Engineer: The binder covers a patch of phospholipase A2 made mostly of its C-terminal tail, with aromatic side chains from a neighbouring loop. We start with a 71-residue minibinder.

Target: MKGLLTLAWFLACSVPAVPGGLLDLKSMIEKVTGKNALTNYGFYGCYCGWGGRGTPKDGTDWCCWVHDHCYGRLEEKGCHIRTQSYKYRFARGLVTCELGPLCQVQLCACDRKLVYCLKRNLRSYNPRYRYFPNILCF

Starting binder: DESSEELFEELMKSPLGQELQAVFEKFSEKNGVSSSKLYSFLKKYFSAIQNPDDMEEMLENFIEHFKEELQ

A model of the two together, with the target as the first chain:
């Protein structure tokens, strides 16, 4: 359930009106995968964008399931994942999270793990799941 | 916005939109899910998508997956 807030933030909040982690996540996805984040991952499977139930459809969806749980753990520790921003660098295929307060570094680490996972699963990315009707996730 | 609503209505009148509506009717009857719930659900996806080609892909994906559940 806690990971479902990532879904709501992608869709309920107007990008650029929402500063912080969701804008950083969008940026990192696009830099690492080369794909538009909202179009390619905003509605993917049962856990990417919307999330919350069922068996992940594939490797890409599983990446998002893991990420949802990563965010859930941070929320339990008192991190404000919806508004917390962080700084990172991307060079030569590597994401480097800059030092900072614990929640910032840990949020960046959740997002870094996601984007590496998404990149590893690009070969199995299935366009038929790009707009998956999550009412069918069981 | 007004252009989004016009696009949604136009797309739902298309052959693809009509096919989805037929699939929704069958799914509603088989599974006991109200038609209004299915259309509210569809509109959530539609409101987040502005490009007509992406909306058509969404409709195609929906048709395929709902049909699979009817089989």
């Amino acid at each position: 359930m806690k990971g479902l807030l990532t879904l709501a933030w992608f869709l309920a909040c107007s990008v650029p009106a929402v500063p912080g982690g969701l804008l950083d996540l969008k940026s990192m996805i696009e830099k690492v995968t080369g794909k538009n984040a909202l179009t390619n991952y905003g509605f993917y499977g049962c856990y990417c964008g919307w999330g919350g139930r069922g068996t992940p459809k594939d490797g890409t969806d599983w990446c998002c399931w893991v990420h949802d749980h990563c965010y859930g753990r941070l929320e339990e520790k008192g991190c404000h994942i919806r508004t917390q921003s962080y700084k990172y660098r991307f060079a030569r295929g590597l994401v480097t999270c800059e030092l900072g307060p614990l929640c910032q570094v840990q949020l960046c680490a959740c997002d870094r793990k996601l984007v590496y996972c998404l990149k590893r699963n690009l070969r199995s990315y299935n366009p038929r799941y790009r707009y998956f009707p999550n009412i069918l996730c069981f | 916005d007004e252009s989004s609503e016009e696009l949604f209505e136009e797309l739902m009148k298309s052959p693809l939109g009509q096919e989805l509506q037929a699939v929704f009717e069958k799914f509603s009857e088989k599974n006991g899910v109200s038609s209004s719930k299915l259309y509210s659900f569809l509109k959530k996806y539609f409101s987040a998508i502005q490009n007509p080609d992406d909306m058509e892909e969404m409709l195609e994906n929906f048709i395929e997956h709902f049909k699979e559940e009817l089989q």

Analyst: The structures and outcomes here are all computed, with a model's view of the interface standing in for an assay. Swapped residues belong to the binder, and the partners they touch belong to the target. Each round builds on the baseline, the best design so far.

Engineer: In I49L+E64Y, loop residue Ile49 starts against target Phe43 and Tyr131, and Glu64 on helix 4 salt-bridges Arg128. Is predicted affinity enhanced?

Analyst: Yes, enhanced, and this becomes the baseline. Leu49 keeps only Tyr131, while Tyr64 packs against Arg128 and hydrogen-bonds to it. An aromatic ring may suit that arginine better than a charge, though either swap could be responsible.

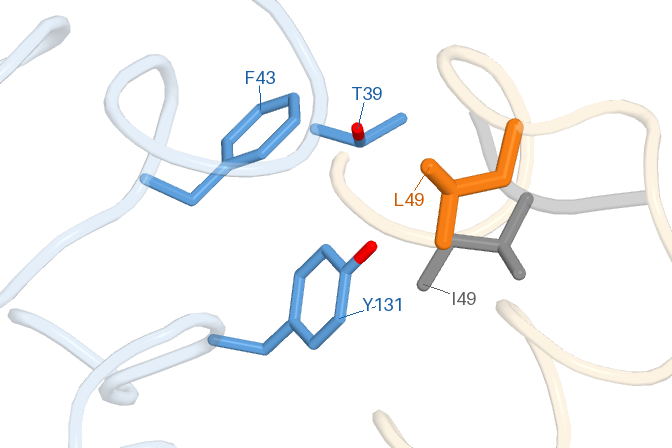
I49L near target Phe43 and Tyr131, with the old side chain gray, the new one orange and target residues blue. Dashes in these pictures mark polar contacts in a single prediction; the discussion ignores those that don't recur across predictions.

Engineer: Phe41 on helix 3 touches target Pro133, Asn134 and Ile135. His65 on helix 4 bonds to Arg128's backbone and touches Tyr129, Phe132 and Pro133. Does F41L+H65N damage the interface?

Analyst: No, predicted binding benefits, so both swaps carry forward. Leu41 gives up Asn134 and Asn65 gives up Tyr129, but binder Asn61 gains backbone hydrogen bonds to Arg130 and Tyr131, and binder Tyr45 reaches Tyr131. Smaller side chains may let the tail settle closer.

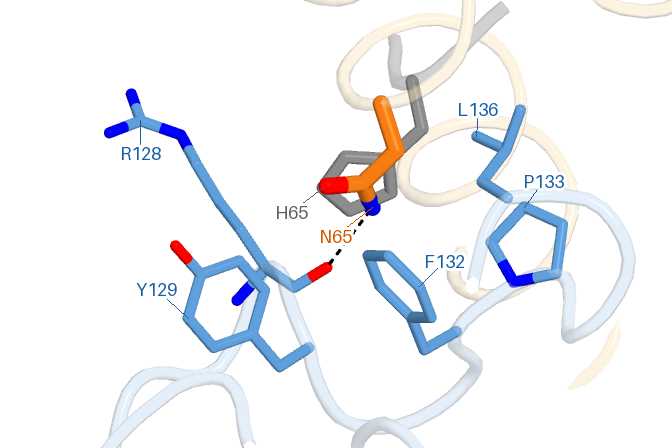
H65N near target Arg128, Phe132 and Pro133.

Engineer: Lys44 on helix 3 rests on target Trp50, and Phe66 on helix 4 covers Pro133, Ile135 and Leu136. Rate K44M+F66Y: helps, hurts or neutral?

Analyst: Neutral in the prediction, so the baseline stays. Met44 still meets Trp50, Tyr66 loses Ile135, and binder Tyr45 picks up Pro133. Both replacements probably preserve enough nonpolar surface.

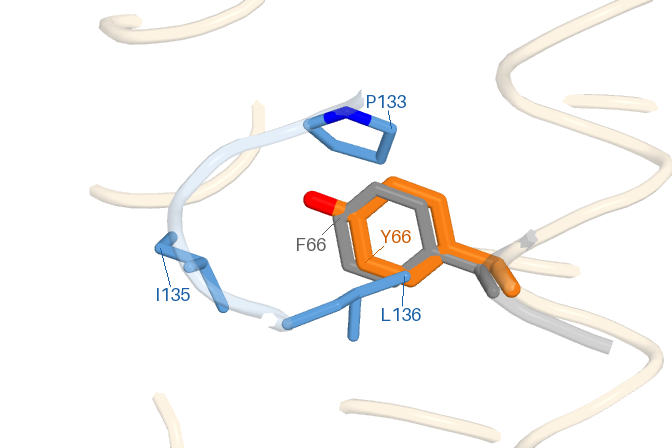
F66Y near target Pro133, Ile135 and Leu136.

Engineer: Phe27 on helix 2 touches target Leu136. Tyr45 on helix 3 packs against Phe43, Tyr131 and Phe132 and bonds to the backbone of Phe132 and Asn134. Would F27Y+Y45Q make the binder better?

Analyst: Probably not; it looks worse. Tyr27 keeps Leu136. Gln45 keeps the hydrogen bonds but trades its aromatic neighbours for Trp50, and binder Leu41 loses Pro133. The missing ring is the likelier cause.

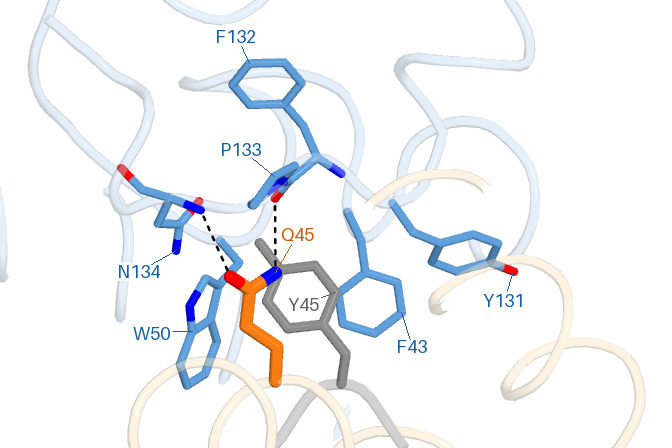
Y45Q near target Phe43, Trp50, Tyr131 and Phe132.

Engineer: Tyr64 leans on target Arg128, while Asn65 bonds to that residue's backbone and touches Phe132 and Pro133. Is Y64E+N65H likely to make the binder stickier?

Analyst: No, it is predicted to be far less sticky. The salt bridge returns and His65 touches more of the tail, yet binder Asn61 loses its bonds to Arg130 and Tyr131, and Tyr45 loses Tyr131. Those contacts may matter more than the ones regained.

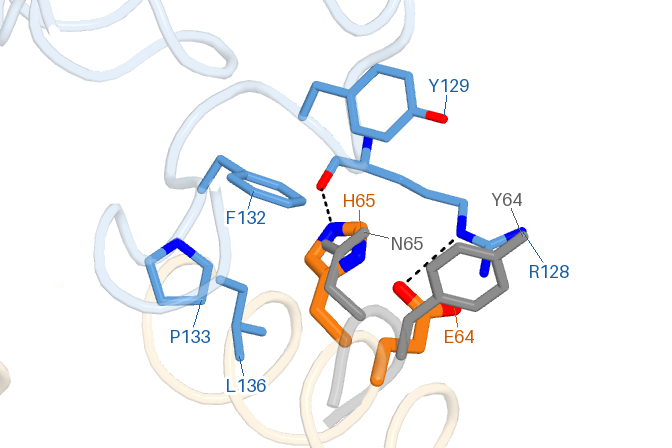
Y64E+N65H near target Arg128, Tyr129 and Phe132.

Engineer: Asn61 on helix 4 bonds to the target backbone at Pro127, Arg130 and Tyr131, and Tyr64 lies against Arg128. Does N61Y+Y64H bind more tightly?

Analyst: No, modelled binding is much weaker. His64 hydrogen-bonds to Arg128, but Tyr61 only packs, the binder shifts, and its Glu57 loses packing against Arg130. A bulky ring probably cannot replace an amide fitted to the backbone.

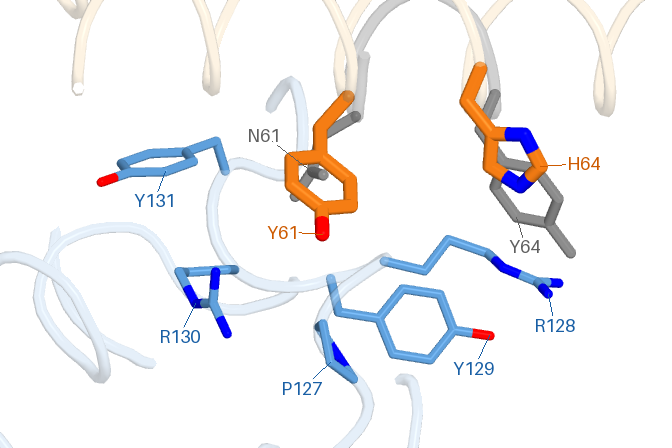
N61Y+Y64H near target Pro127, Arg128 and Tyr131.

Engineer: A48V+Y64F changes Ala48 on helix 3, which touches target Phe43, and Arg128's partner Tyr64. Is predicted affinity enhanced?

Analyst: No, diminished. Val48 keeps Phe43 and adds Phe10, and Phe64 still meets Arg128. The contacts don't explain the decline; crowding at 48 or the missing hydroxyl could contribute.

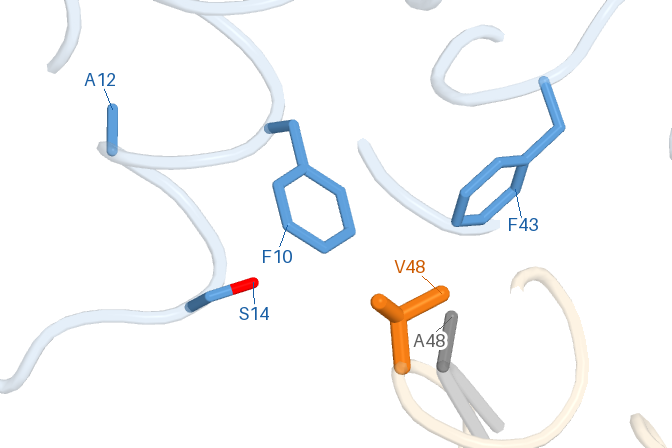
A48V near target Phe10 and Phe43.

Engineer: Tyr39 on helix 3 has no lasting target contact, whereas Asn61 bonds to the tail's backbone. Does Y39K+N61L damage the interface?

Analyst: Yes, predicted binding suffers. Lys39 also stays clear, and binder Val33 gains Ile135, but Tyr45 loses Tyr131. Leu61 packs against Arg128 and Tyr131 without hydrogen bonds, probably the main cost.

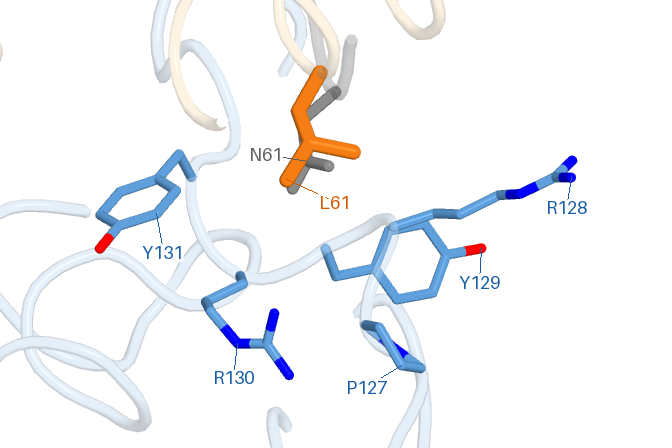
N61L near target Pro127, Arg130 and Tyr131.

Engineer: Lys37 on helix 3 touches target Ile135, and Asn65 bonds to Arg128's backbone. How would you rate K37W+N65V?

Analyst: It hurts badly in the model. Trp37 keeps Ile135. Val65 adds Tyr129 and Leu136 but cannot make the side-chain hydrogen bond, and binder Asn61 loses its bonds to Arg130 and Tyr131. Extra nonpolar contact seems a poor substitute.

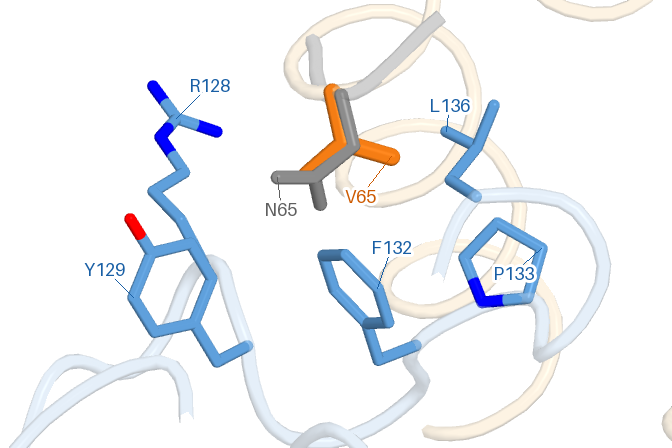
N65V near target Arg128, Tyr129 and Leu136.

Engineer: Leu41 sits against target Pro133 and Ile135, and Lys44 against Trp50. Would L41V+K44N improve the binder?

Analyst: Probably not; it looks unchanged, and the baseline stands. Val41 keeps only Ile135, Asn44 just grazes Trp50, and binder Tyr45 trades packing on Tyr131 for Asn134. These positions seem to tolerate shorter side chains.

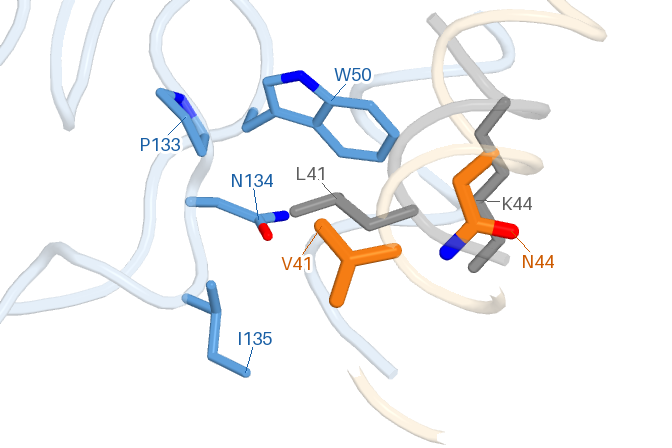
L41V+K44N near target Trp50, Pro133 and Ile135.

Engineer: Tyr45 nestles among the target's aromatics, and both it and Asn65 bond to the tail's backbone. Is Y45L+N65M likely to be stickier?

Analyst: No, likely far less sticky. The model cannot place the binder reliably, so new contacts are unknown. Removing the ring and both polar groups plausibly strips away too much.

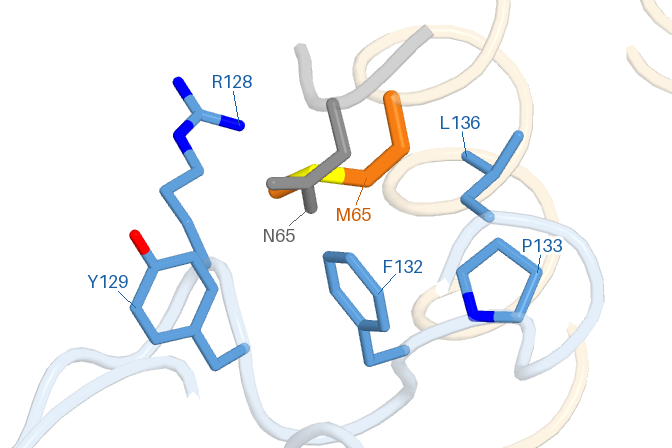
N65M near target Arg128, Phe132 and Pro133.

Engineer: N61L+F62W replaces the backbone-bonding Asn61 and its helix 4 neighbour Phe62, which touches target Pro133. Is binding tighter?

Analyst: No, it is predicted to be much weaker. Trp62 bonds to Tyr131's backbone, but Leu61 touches only Arg128, and binder Leu41, Tyr45 and Glu57 all lose packing. The larger ring may compound the loss of the amide.

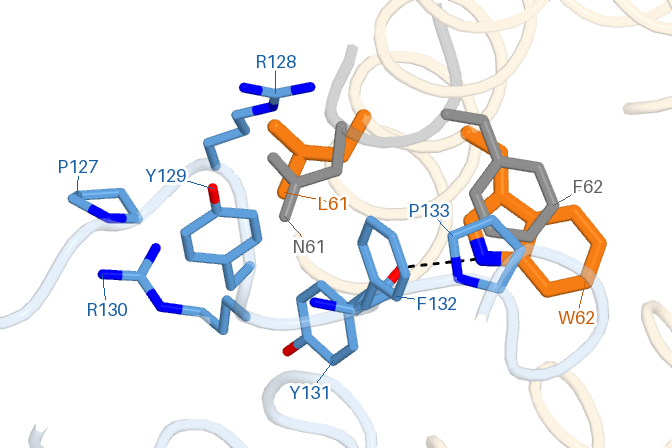
N61L+F62W near target Arg128, Tyr131 and Pro133.

Engineer: On helix 3, Leu38 brushes target Ile135, and Leu41 touches Pro133 and Ile135. Does L38I+L41F enhance predicted affinity?

Analyst: No, it is sharply diminished. Ile38 makes no lasting contact, Phe41 exchanges Ile135 for Asn134, and binder Asn61 loses its bonds to Arg130 and Tyr131. Bulk at 41 may displace the tail, though Ile38 could share the blame.

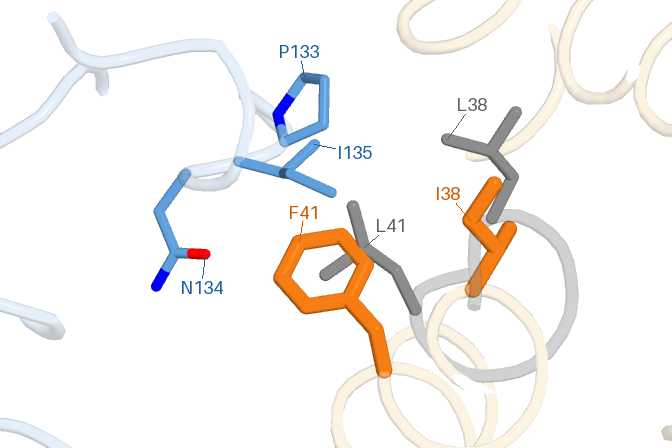
L38I+L41F near target Pro133, Asn134 and Ile135.

Engineer: Ala48 faces target Phe43, and Met58 on helix 4 lies against Tyr131. Does A48L+M58H damage the interface?

Analyst: Yes, predicted binding suffers severely, and no dependable arrangement emerges. Leucine may overfill the space by Phe43, or histidine may be too polar and rigid beside Tyr131.

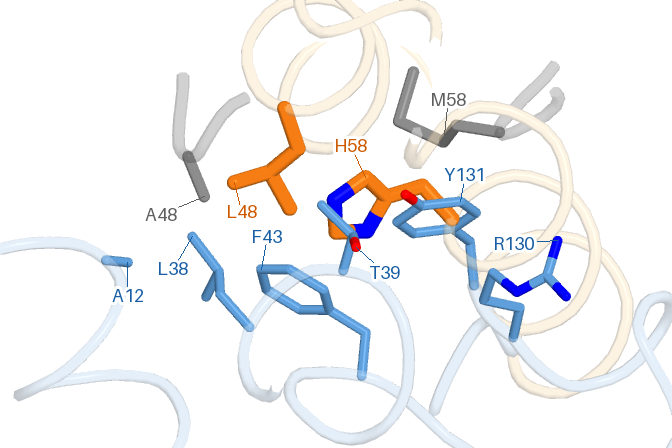
A48L+M58H overlaid on the baseline's pose, near target Phe43 and Tyr131.

Engineer: Tyr45 fits among target Phe43, Tyr131 and Phe132, and Glu69 on helix 4 touches Leu136. What is your rating of Y45R+E69W?

Analyst: It hurts greatly in the prediction, leaving the binder's position uncertain. Arginine would put a charge into a largely nonpolar pocket, though Trp69's part cannot be separated.

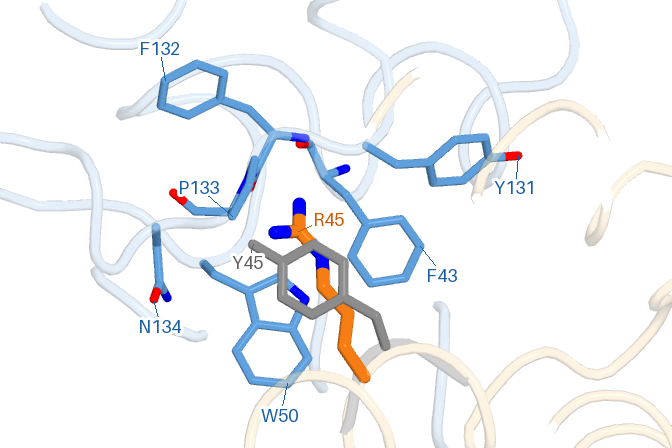
Y45R overlaid on the baseline's pose, near target Phe43, Tyr131 and Phe132.

Engineer: Phe62 and Phe66 both meet target Pro133, and Phe66 also covers Ile135 and Leu136. Would F62M+F66N be better?

Analyst: Probably not; it looks far worse, with no trustworthy model of the complex. Losing both rings likely removes the hydrophobic seat for the tail and may loosen the binder's core.

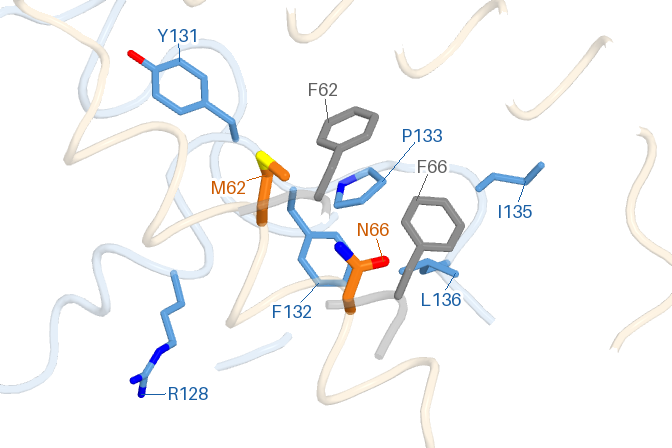
F62M+F66N overlaid on the baseline's pose, near target Pro133, Ile135 and Leu136.

Engineer: Phe27 and Phe66 share target Leu136. Is F27I+F66E likely to make the binder stickier?

Analyst: No, far less sticky by prediction, and the model settles on no convincing placement. Glutamate against nonpolar Pro133, Ile135 and Leu136 is a plausible cause, though Ile27 may contribute.

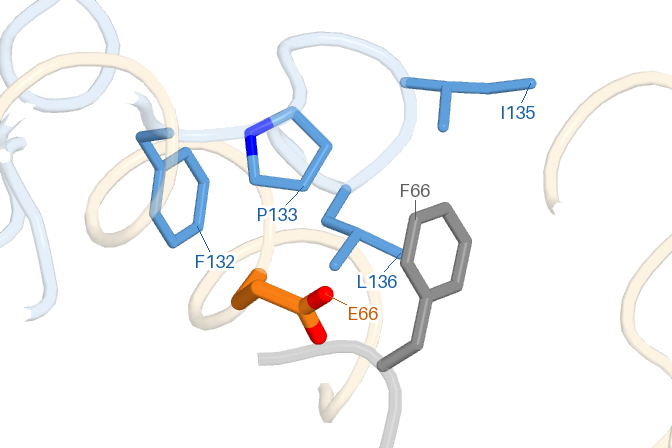
F66E overlaid on the baseline's pose, near target Pro133, Ile135 and Leu136.

Engineer: Asn61 and Asn65 both hydrogen-bond to the target backbone around Arg128. Does N61L+N65Q bind more tightly?

Analyst: No, computed binding is weaker. Gln65 preserves the contacts of Asn65, but Leu61 only packs, and binder Tyr45 loses Tyr131. The missing amide at 61 is again the likelier cause.

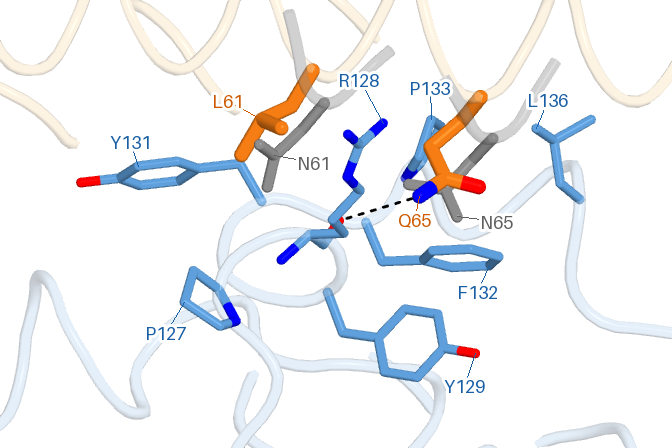
N61L+N65Q near target Pro127, Arg128 and Tyr131.

Engineer: Which design comes out best overall?

Analyst: The one carrying F41L+I49L+E64Y+H65N. It is predicted to bind far better than the start, with a confidently modelled interface.

Final binder: DESSEELFEELMKSPLGQELQAVFEKFSEKNGVSSSKLYSLLKKYFSALQNPDDMEEMLENFIYNFKEELQ

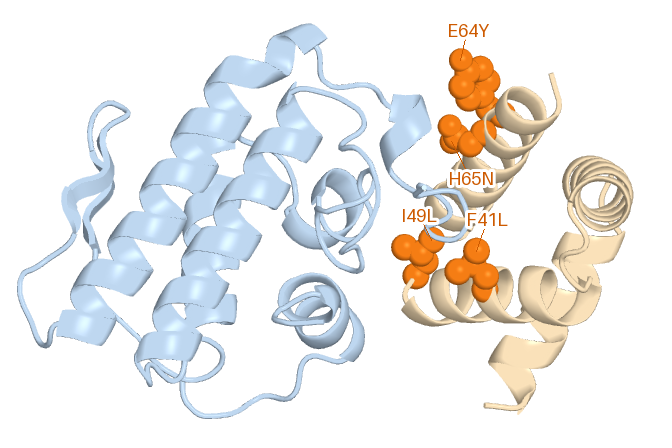
The whole final complex, target pale blue and binder pale orange, with side chains that differ from the start as orange spheres.

Engineer: So what does this target want from a binder?

Analyst: The predictions favor hydrogen bonds to the tail's backbone, flanked by aromatic packing. On the binder, that means small amides at 61 and 65, and Tyr45, whose ring meets target Phe43, Tyr131 and Phe132 while its hydroxyl reaches the backbone. Phe62 and an aromatic at 66 support target Pro133, with 66 also covering Leu136. Tyrosine at 64 appears to suit target Arg128, and a modest aliphatic side chain suits 41, while 44 is forgiving.

Swaps come in pairs, so single-position lessons remain inferences. Still, the predictions argue against extra bulk at 41 or 48, charge at 45 or 66, and trading the backbone hydrogen bonds of 61 or 65 for more packing.